# Designing a nanobody against YbeY

The target is the bacterial endoribonuclease YbeY.

Target sequence: MQLIFSNETSTKIDKKIFESVLAKAKIGKKNISLVIVGDKRIQEINKIYRGKNKPTDVISFAYEDSPEFPKENLLGEIYISLDIAKKQSKEQSHTLKYELRFLFAHGVLHLLGYTHKTEDKLKKMLEMGAGLVE

Starting nanobody, numbered sequentially along its chain: QVQLQESGGGLVQPGGSLRLSCAASGRTSGDLGMSWFRQAPGKEREFVAVALVLTGKTFYADSVQGRFTVSRDDAKNTVYLQMNSLKPEDTAVYYCAILIYIGEGRSRLYWGQGTQVTVSA

Structure prediction before any mutation:
Amino acid sequence: MQLIFSNETSTKIDKKIFESVLAKAKIGKKNISLVIVGDKRIQEINKIYRGKNKPTDVISFAYEDSPEFPKENLLGEIYISLDIAKKQSKEQSHTLKYELRFLFAHGVLHLLGYTHKTEDKLKKMLEMGAGLVE
Amino acid sequence: QVQLQESGGGLVQPGGSLRLSCAASGRTSGDLGMSWFRQAPGKEREFVAVALVLTGKTFYADSVQGRFTVSRDDAKNTVYLQMNSLKPEDTAVYYCAILIYIGEGRSRLYWGQGTQVTVSA
Repeated sequence: MQLIFSNETSTKIDKKIFESVLAKAKIGKKNISLVIVGDKRIQEINKIYRGKNKPTDVISFAYEDSPEFPKENLLGEIYISLDIAKKQSKEQSHTLKYELRFLFAHGVLHLLGYTHKTEDKLKKMLEMGAGLVE
Repeated sequence: QVQLQESGGGLVQPGGSLRLSCAASGRTSGDLGMSWFRQAPGKEREFVAVALVLTGKTFYADSVQGRFTVSRDDAKNTVYLQMNSLKPEDTAVYYCAILIYIGEGRSRLYWGQGTQVTVSA
């Protein structure tokens, strides 16, 4: 498995904090694109694709919704607002690192819920996601 | 409805180069990326390359890494595949595909009709 990581903000973020989430998600050799963005960027994405002209904490785009689609190891894209993650970490009294990992885990679960569409796999991913945010 | 038109296929000698083009028209809103796939005779269709819209990142199958380059012209809704150092095993029908966001976090591929590439002496 591989994390394709980009950070459009000026804050240094070590992609390794997300890799343990992927290891626990047991997605095999699938890749995920994760991009850290600011509020203006995620608001623009939210408006263009979801019709909502406001920032949000995480947006995910699952690629697998066709039985003919031969994914070449790319499961989807996840966009996280750093600005909102900072606000939410202060509101919830945990670290920015924890908040970013939580939002990423949430995004991964959404990708897997839309990709597999089986209750057993969704339940297993939810259990793994809960373990990751402890 | 989105329509895809591939062009640029043909016959080329081993070691040669070829450039494919694919223009998207119609309902292209929600475009997340354009990609190339190929299908050799008797084989399953396989991923070749993708150019993503939001990050601009490109992604390649291992079999073509370093020899093929995907690029896009967003103003023309067109994706290109530059194929260098072609080998007989690159012989296939090459399909363009576009990934469209269809709501609720989901997306779907739409396919072109394909263009034949033949690599032979």

All structures and changes in binding described here are computational predictions, unconfirmed by experiment.

## L52E/F59L

In the binder's CDR2, Leu52 grazes target Tyr63 and Glu77, and Phe59 rests on target Ile4. What happens with an acid at 52 and a smaller side chain at 59?

Result: The candidate ranks far lower, with no reliable binding pose. Glutamate may be repelled by Glu77, but either substitution could be responsible.

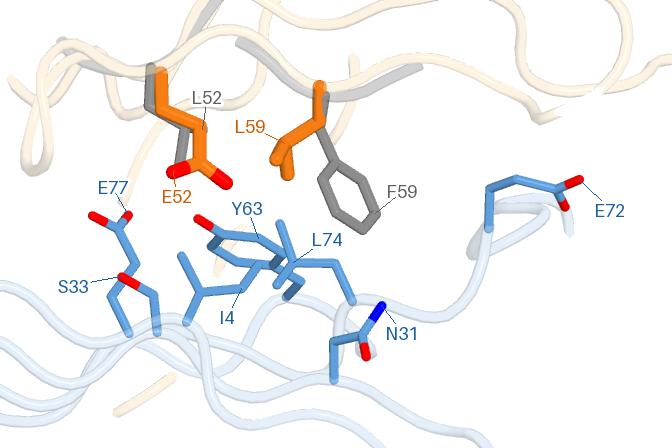
L52E/F59L laid onto the earlier pose near target Ile4, Tyr63 and Glu77, with old side chains gray, new ones orange and target residues blue. Only one of the repeated predictions is pictured each time, with dashes for its possible hydrogen bonds; only those that persist from model to model count as bonds in the text.

## F59D/S107G

Binder Phe59 covers target Ile4, while Ser107 in CDR3 hydrogen-bonds to the backbone of target Ala62. Can aspartate and glycine take over?

Result: This pair falls far behind in the prediction, and its placement is uncertain. A charge suits Ile4 poorly and glycine may loosen the loop, though their effects cannot be separated.

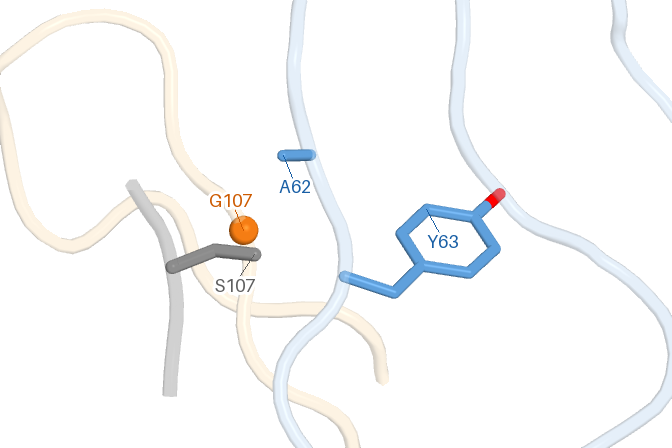
S107G beside target Ala62 and Tyr63.

## L32F

Leu32 in the binder's CDR1 lies against target Tyr49 and Phe61. Does another ring suit these aromatic neighbors?

Result: By the model, the candidate is far less likely to bind, and no dependable pose emerges. A broad, rigid ring may not fit where leucine does.

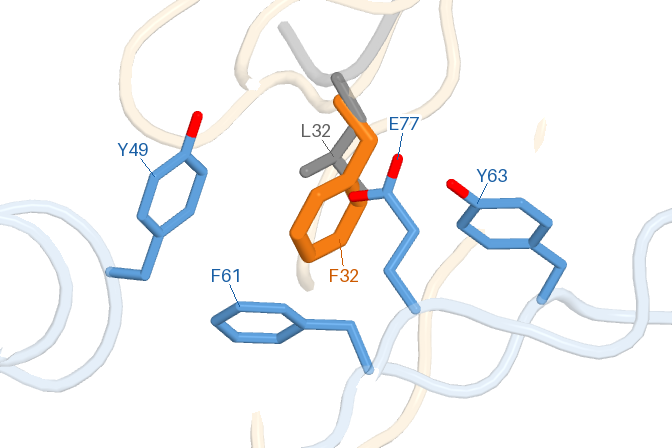
L32F among target Tyr49, Phe61, Tyr63 and Glu77.

## V53L/K57L

In CDR2, binder Val53 brushes target Tyr49, and Lys57 hydrogen-bonds to target Ser6. How do two leucines fare?

Result: The candidate ranks higher and becomes the working design. Leu53 still only brushes Tyr49, but Leu57 trades the hydrogen bond for packing on target Ile4, and binder Phe59 gains target Leu74. Better coverage of this nonpolar patch is a plausible reason, although neither substitution is tested alone.

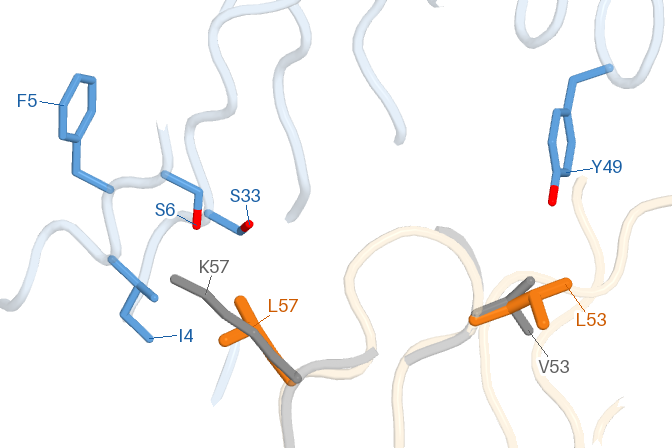
V53L/K57L near target Ile4, Ser6 and Tyr49.

## Y101R

Tyr101 in the binder's CDR3 packs against target Tyr49, Arg50 and Phe61. Can arginine fill the same space?

Result: It comes out far behind in the prediction, without a trustworthy pose. The swap probably sacrifices ring packing while bringing a positive charge close to Arg50.

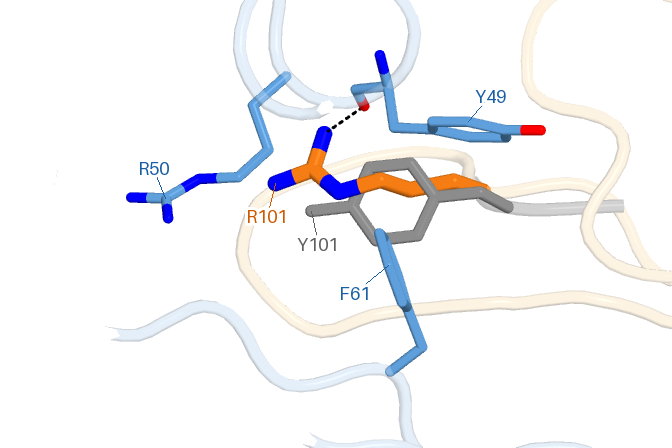
Y101R beside target Tyr49, Arg50 and Phe61.

## L109F

Binder Leu109, in CDR3, touches target Ser66 and Phe69. What does phenylalanine do here?

Result: The candidate ranks lower. Phe109 keeps Phe69 but loses Ser66, and binder Val50 and Leu99 both lose contact with Phe69. The ring may disturb the packing around that target residue.

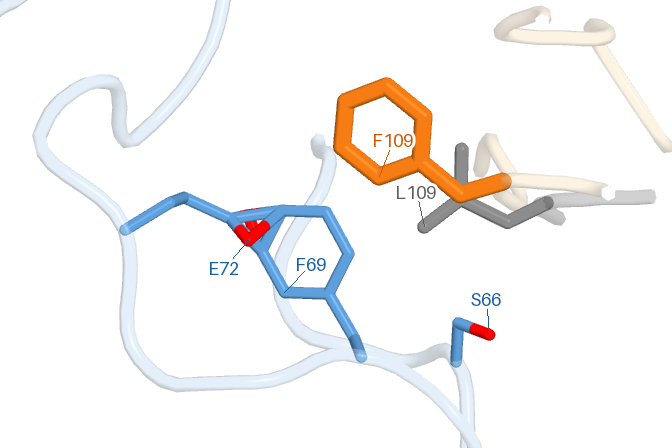
L109F near target Ser66 and Phe69.

## L109T

With binder Leu109 still against target Ser66 and Phe69, how does a small polar side chain compare?

Result: The two come out about level in the prediction, so leucine stays. Thr109 hydrogen-bonds to Ser66, perhaps offsetting its lost packing on Phe69. Binder Leu57 also slips off target Ile4.

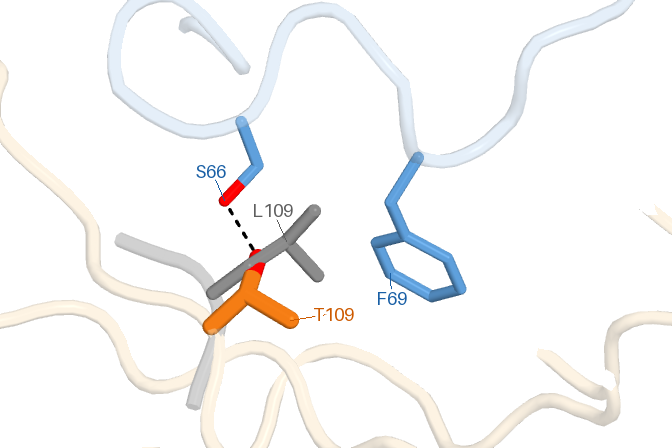
L109T near target Ser66 and Phe69.

## G30L

Gly30 in the binder's CDR1 makes only glancing contact with target Tyr49. What follows from giving it a side chain?

Result: The candidate is more likely to bind, by the model, and G30L joins the working design. Leu30 packs against Tyr49, and this added nonpolar contact seems to outweigh binder Leu99 losing target Phe69.

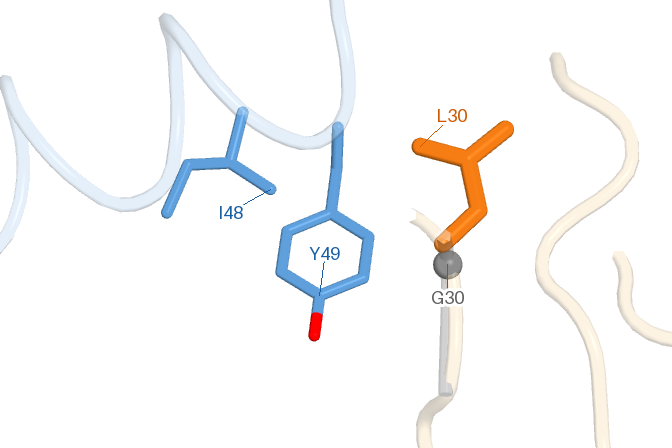
G30L beside target Ile48 and Tyr49.

## L99V/Y101V

In CDR3, binder Leu99 meets target Tyr63, and Tyr101 meets target Tyr49, Arg50 and Phe61. What if both become valine?

Result: The pair ranks far lower and yields no convincing pose. Valine is probably too short to maintain this packing, though each position's share is unknown.

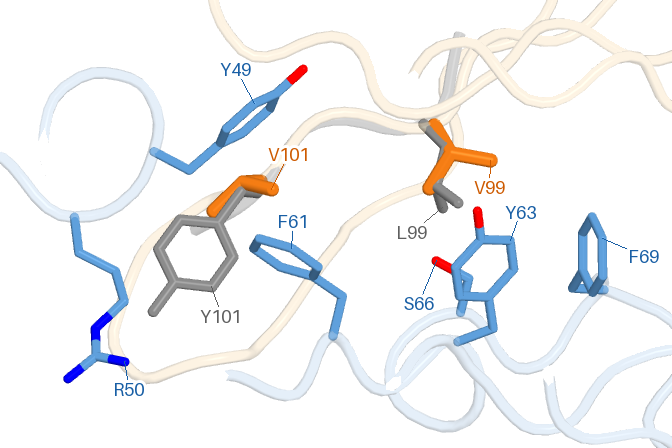
L99V/Y101V near target Tyr49, Arg50, Phe61 and Tyr63.

## L52Y

In the working design, binder Leu52 packs against target Tyr63, Leu74 and Glu77. How does tyrosine suit this site?

Result: It comes out ahead in the prediction and is carried forward. Tyr52 keeps Tyr63 and Leu74 and adds a hydrogen bond to target Asn73, while binder Leu32 gains Tyr63. Combining packing with a polar bond probably compensates for losses elsewhere, including binder Thr55 on target Tyr79 and binder Arg106 on target Asp65.

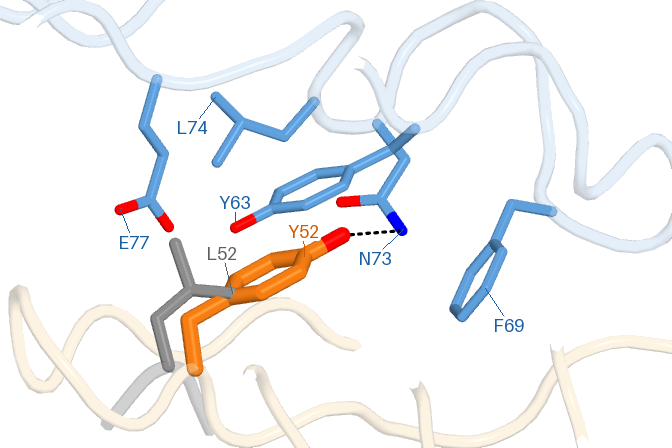
L52Y among target Tyr63, Asn73, Leu74 and Glu77.

## L109I

Binder Leu109 still contacts target Ser66 and Phe69. Does its isomer behave any differently?

Result: Isoleucine ranks lower, despite a new hydrogen bond between binder Thr55 and target Glu77. Like phenylalanine, it holds Phe69 but loses Ser66, suggesting that contact with Ser66 matters.

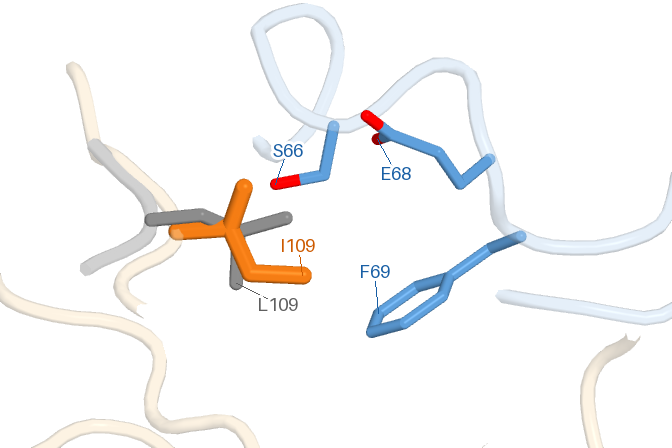
L109I near target Ser66, Glu68 and Phe69.

## L32R

Binder Leu32 now touches target Tyr49, Phe61 and Tyr63. What does a long, charged side chain do among these rings?

Result: The ranking is essentially unchanged, and leucine is retained. Arg32 keeps all three contacts, hydrogen-bonds to both tyrosines and forms a salt bridge with target Glu77. These gains may be cancelled as binder Leu54 leaves Tyr49 and Phe61 and binder Phe59 leaves target Ile4. Arginine's flexibility could explain why it is tolerated where phenylalanine is not.

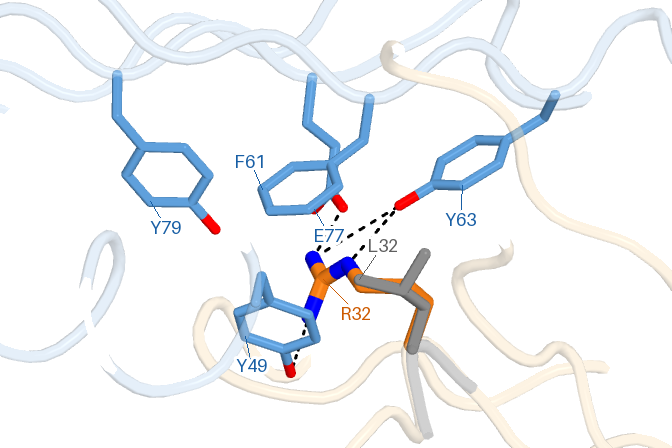
L32R among target Tyr49, Phe61, Tyr63 and Glu77.

## L54A/L109Y

Leu54 in the binder's CDR2 lies against target Tyr49, Phe61 and Tyr79, and Leu109 against target Ser66 and Phe69. What comes of shrinking one and enlarging the other?

Result: By the model, the candidate is much less likely to bind, and its pose is unresolved. Alanine may leave a gap and tyrosine may crowd Phe69, so either could contribute.

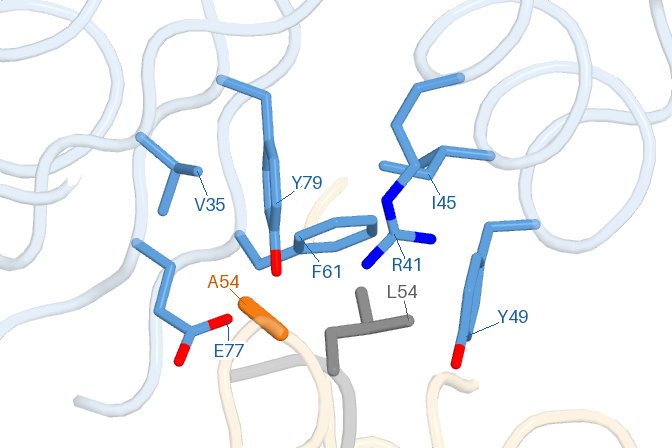
L54A near target Tyr49, Phe61 and Tyr79.

## F59Y/L109T

Binder Phe59 now contacts target Ile4, Asn73 and Leu74, while Leu109 contacts target Ser66 and Phe69. How does a hydroxyl at each position work out?

Result: The candidate ranks far lower. Tyr59 loses Asn73, binder Tyr52 loses its hydrogen bond to that residue, and Thr109 merely grazes Phe69. The earlier neutral outcome for L109T casts suspicion on F59Y, but the working design has since changed, and threonine makes no bond to Ser66 here.

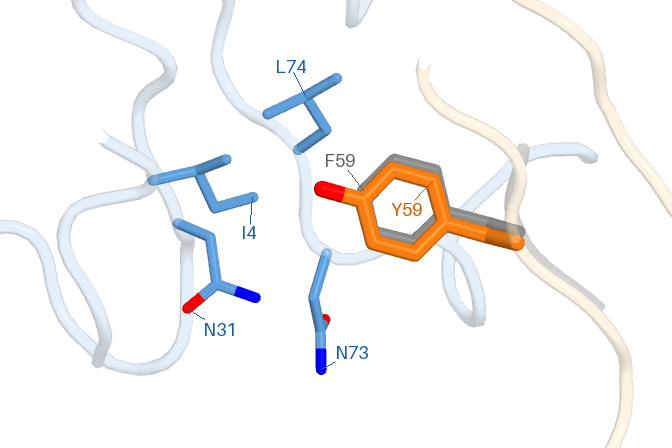
F59Y near target Ile4, Asn73 and Leu74.

## Y101P/L109Y

Binder Tyr101 spans target Tyr49, Arg50 and Phe61, and Leu109 bridges target Ser66 and Phe69. What happens with proline and tyrosine in their places?

Result: The pair lands far behind in the prediction. Pro101 retains only Tyr49. Tyr109 keeps Phe69 and gains a backbone hydrogen bond with target Glu64, but loses Ser66. Lost packing at either site could explain the drop.

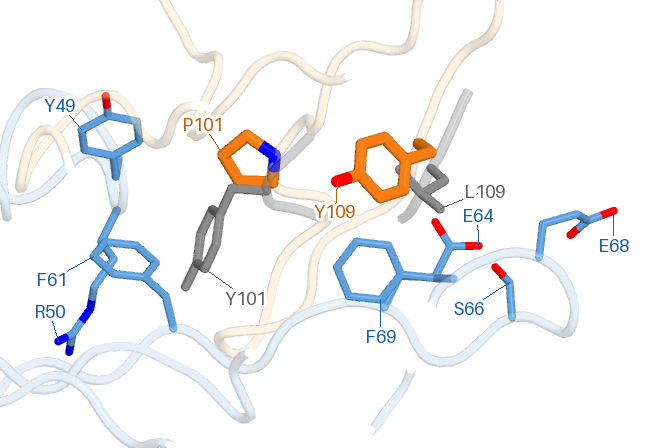
Y101P/L109Y near target Tyr49, Arg50, Phe61, Glu64, Ser66 and Phe69.

## The final design

The best design carries G30L/L52Y/V53L/K57L. It ranks far higher than the starting nanobody, and its interface is modelled with confidence.

Final sequence: QVQLQESGGGLVQPGGSLRLSCAASGRTSLDLGMSWFRQAPGKEREFVAVAYLLTGLTFYADSVQGRFTVSRDDAKNTVYLQMNSLKPEDTAVYYCAILIYIGEGRSRLYWGQGTQVTVSA

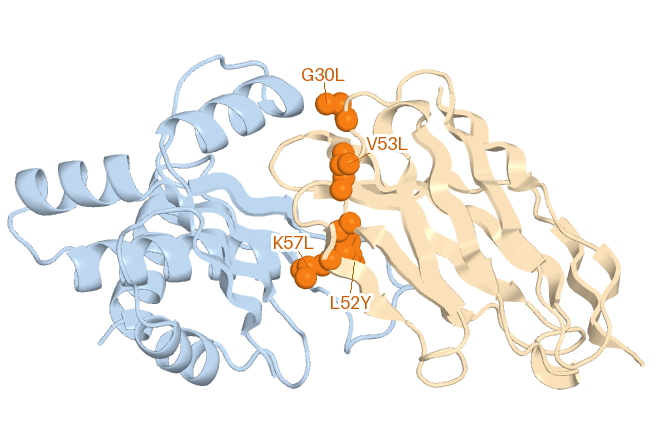
The final complex, with the target pale blue, the binder pale orange and side chains that differ from the start as orange spheres.

## What YbeY wants from a binder

The predictions favor close packing on target Tyr49, Phe61 and Tyr63, supplied by binder Leu30, Leu32, Leu54, Leu99 and Tyr101. Every candidate that replaces Tyr101 ranks far lower, although only arginine is tried alone.

Around target Ile4, Asn73 and Leu74, they favor nonpolar Leu57 and Phe59 on the binder, plus Tyr52, which both packs and hydrogen-bonds. At binder position 109, they favor a side chain that reaches target Ser66, as leucine does while also touching Phe69. The final model also has binder Gly105 and Ser107 bonded to the backbone of target Ala62, and binder Phe37, Phe47 and Val50 against Phe69.

The predictions argue against phenylalanine at binder position 32, arginine at 101, and phenylalanine or isoleucine at 109. Shrinking the binder's packing residues or placing acids at 52 or 59 also looks unfavorable, though that evidence comes only from paired substitutions. New polar bonds bring no predicted gain when too much packing is given up for them.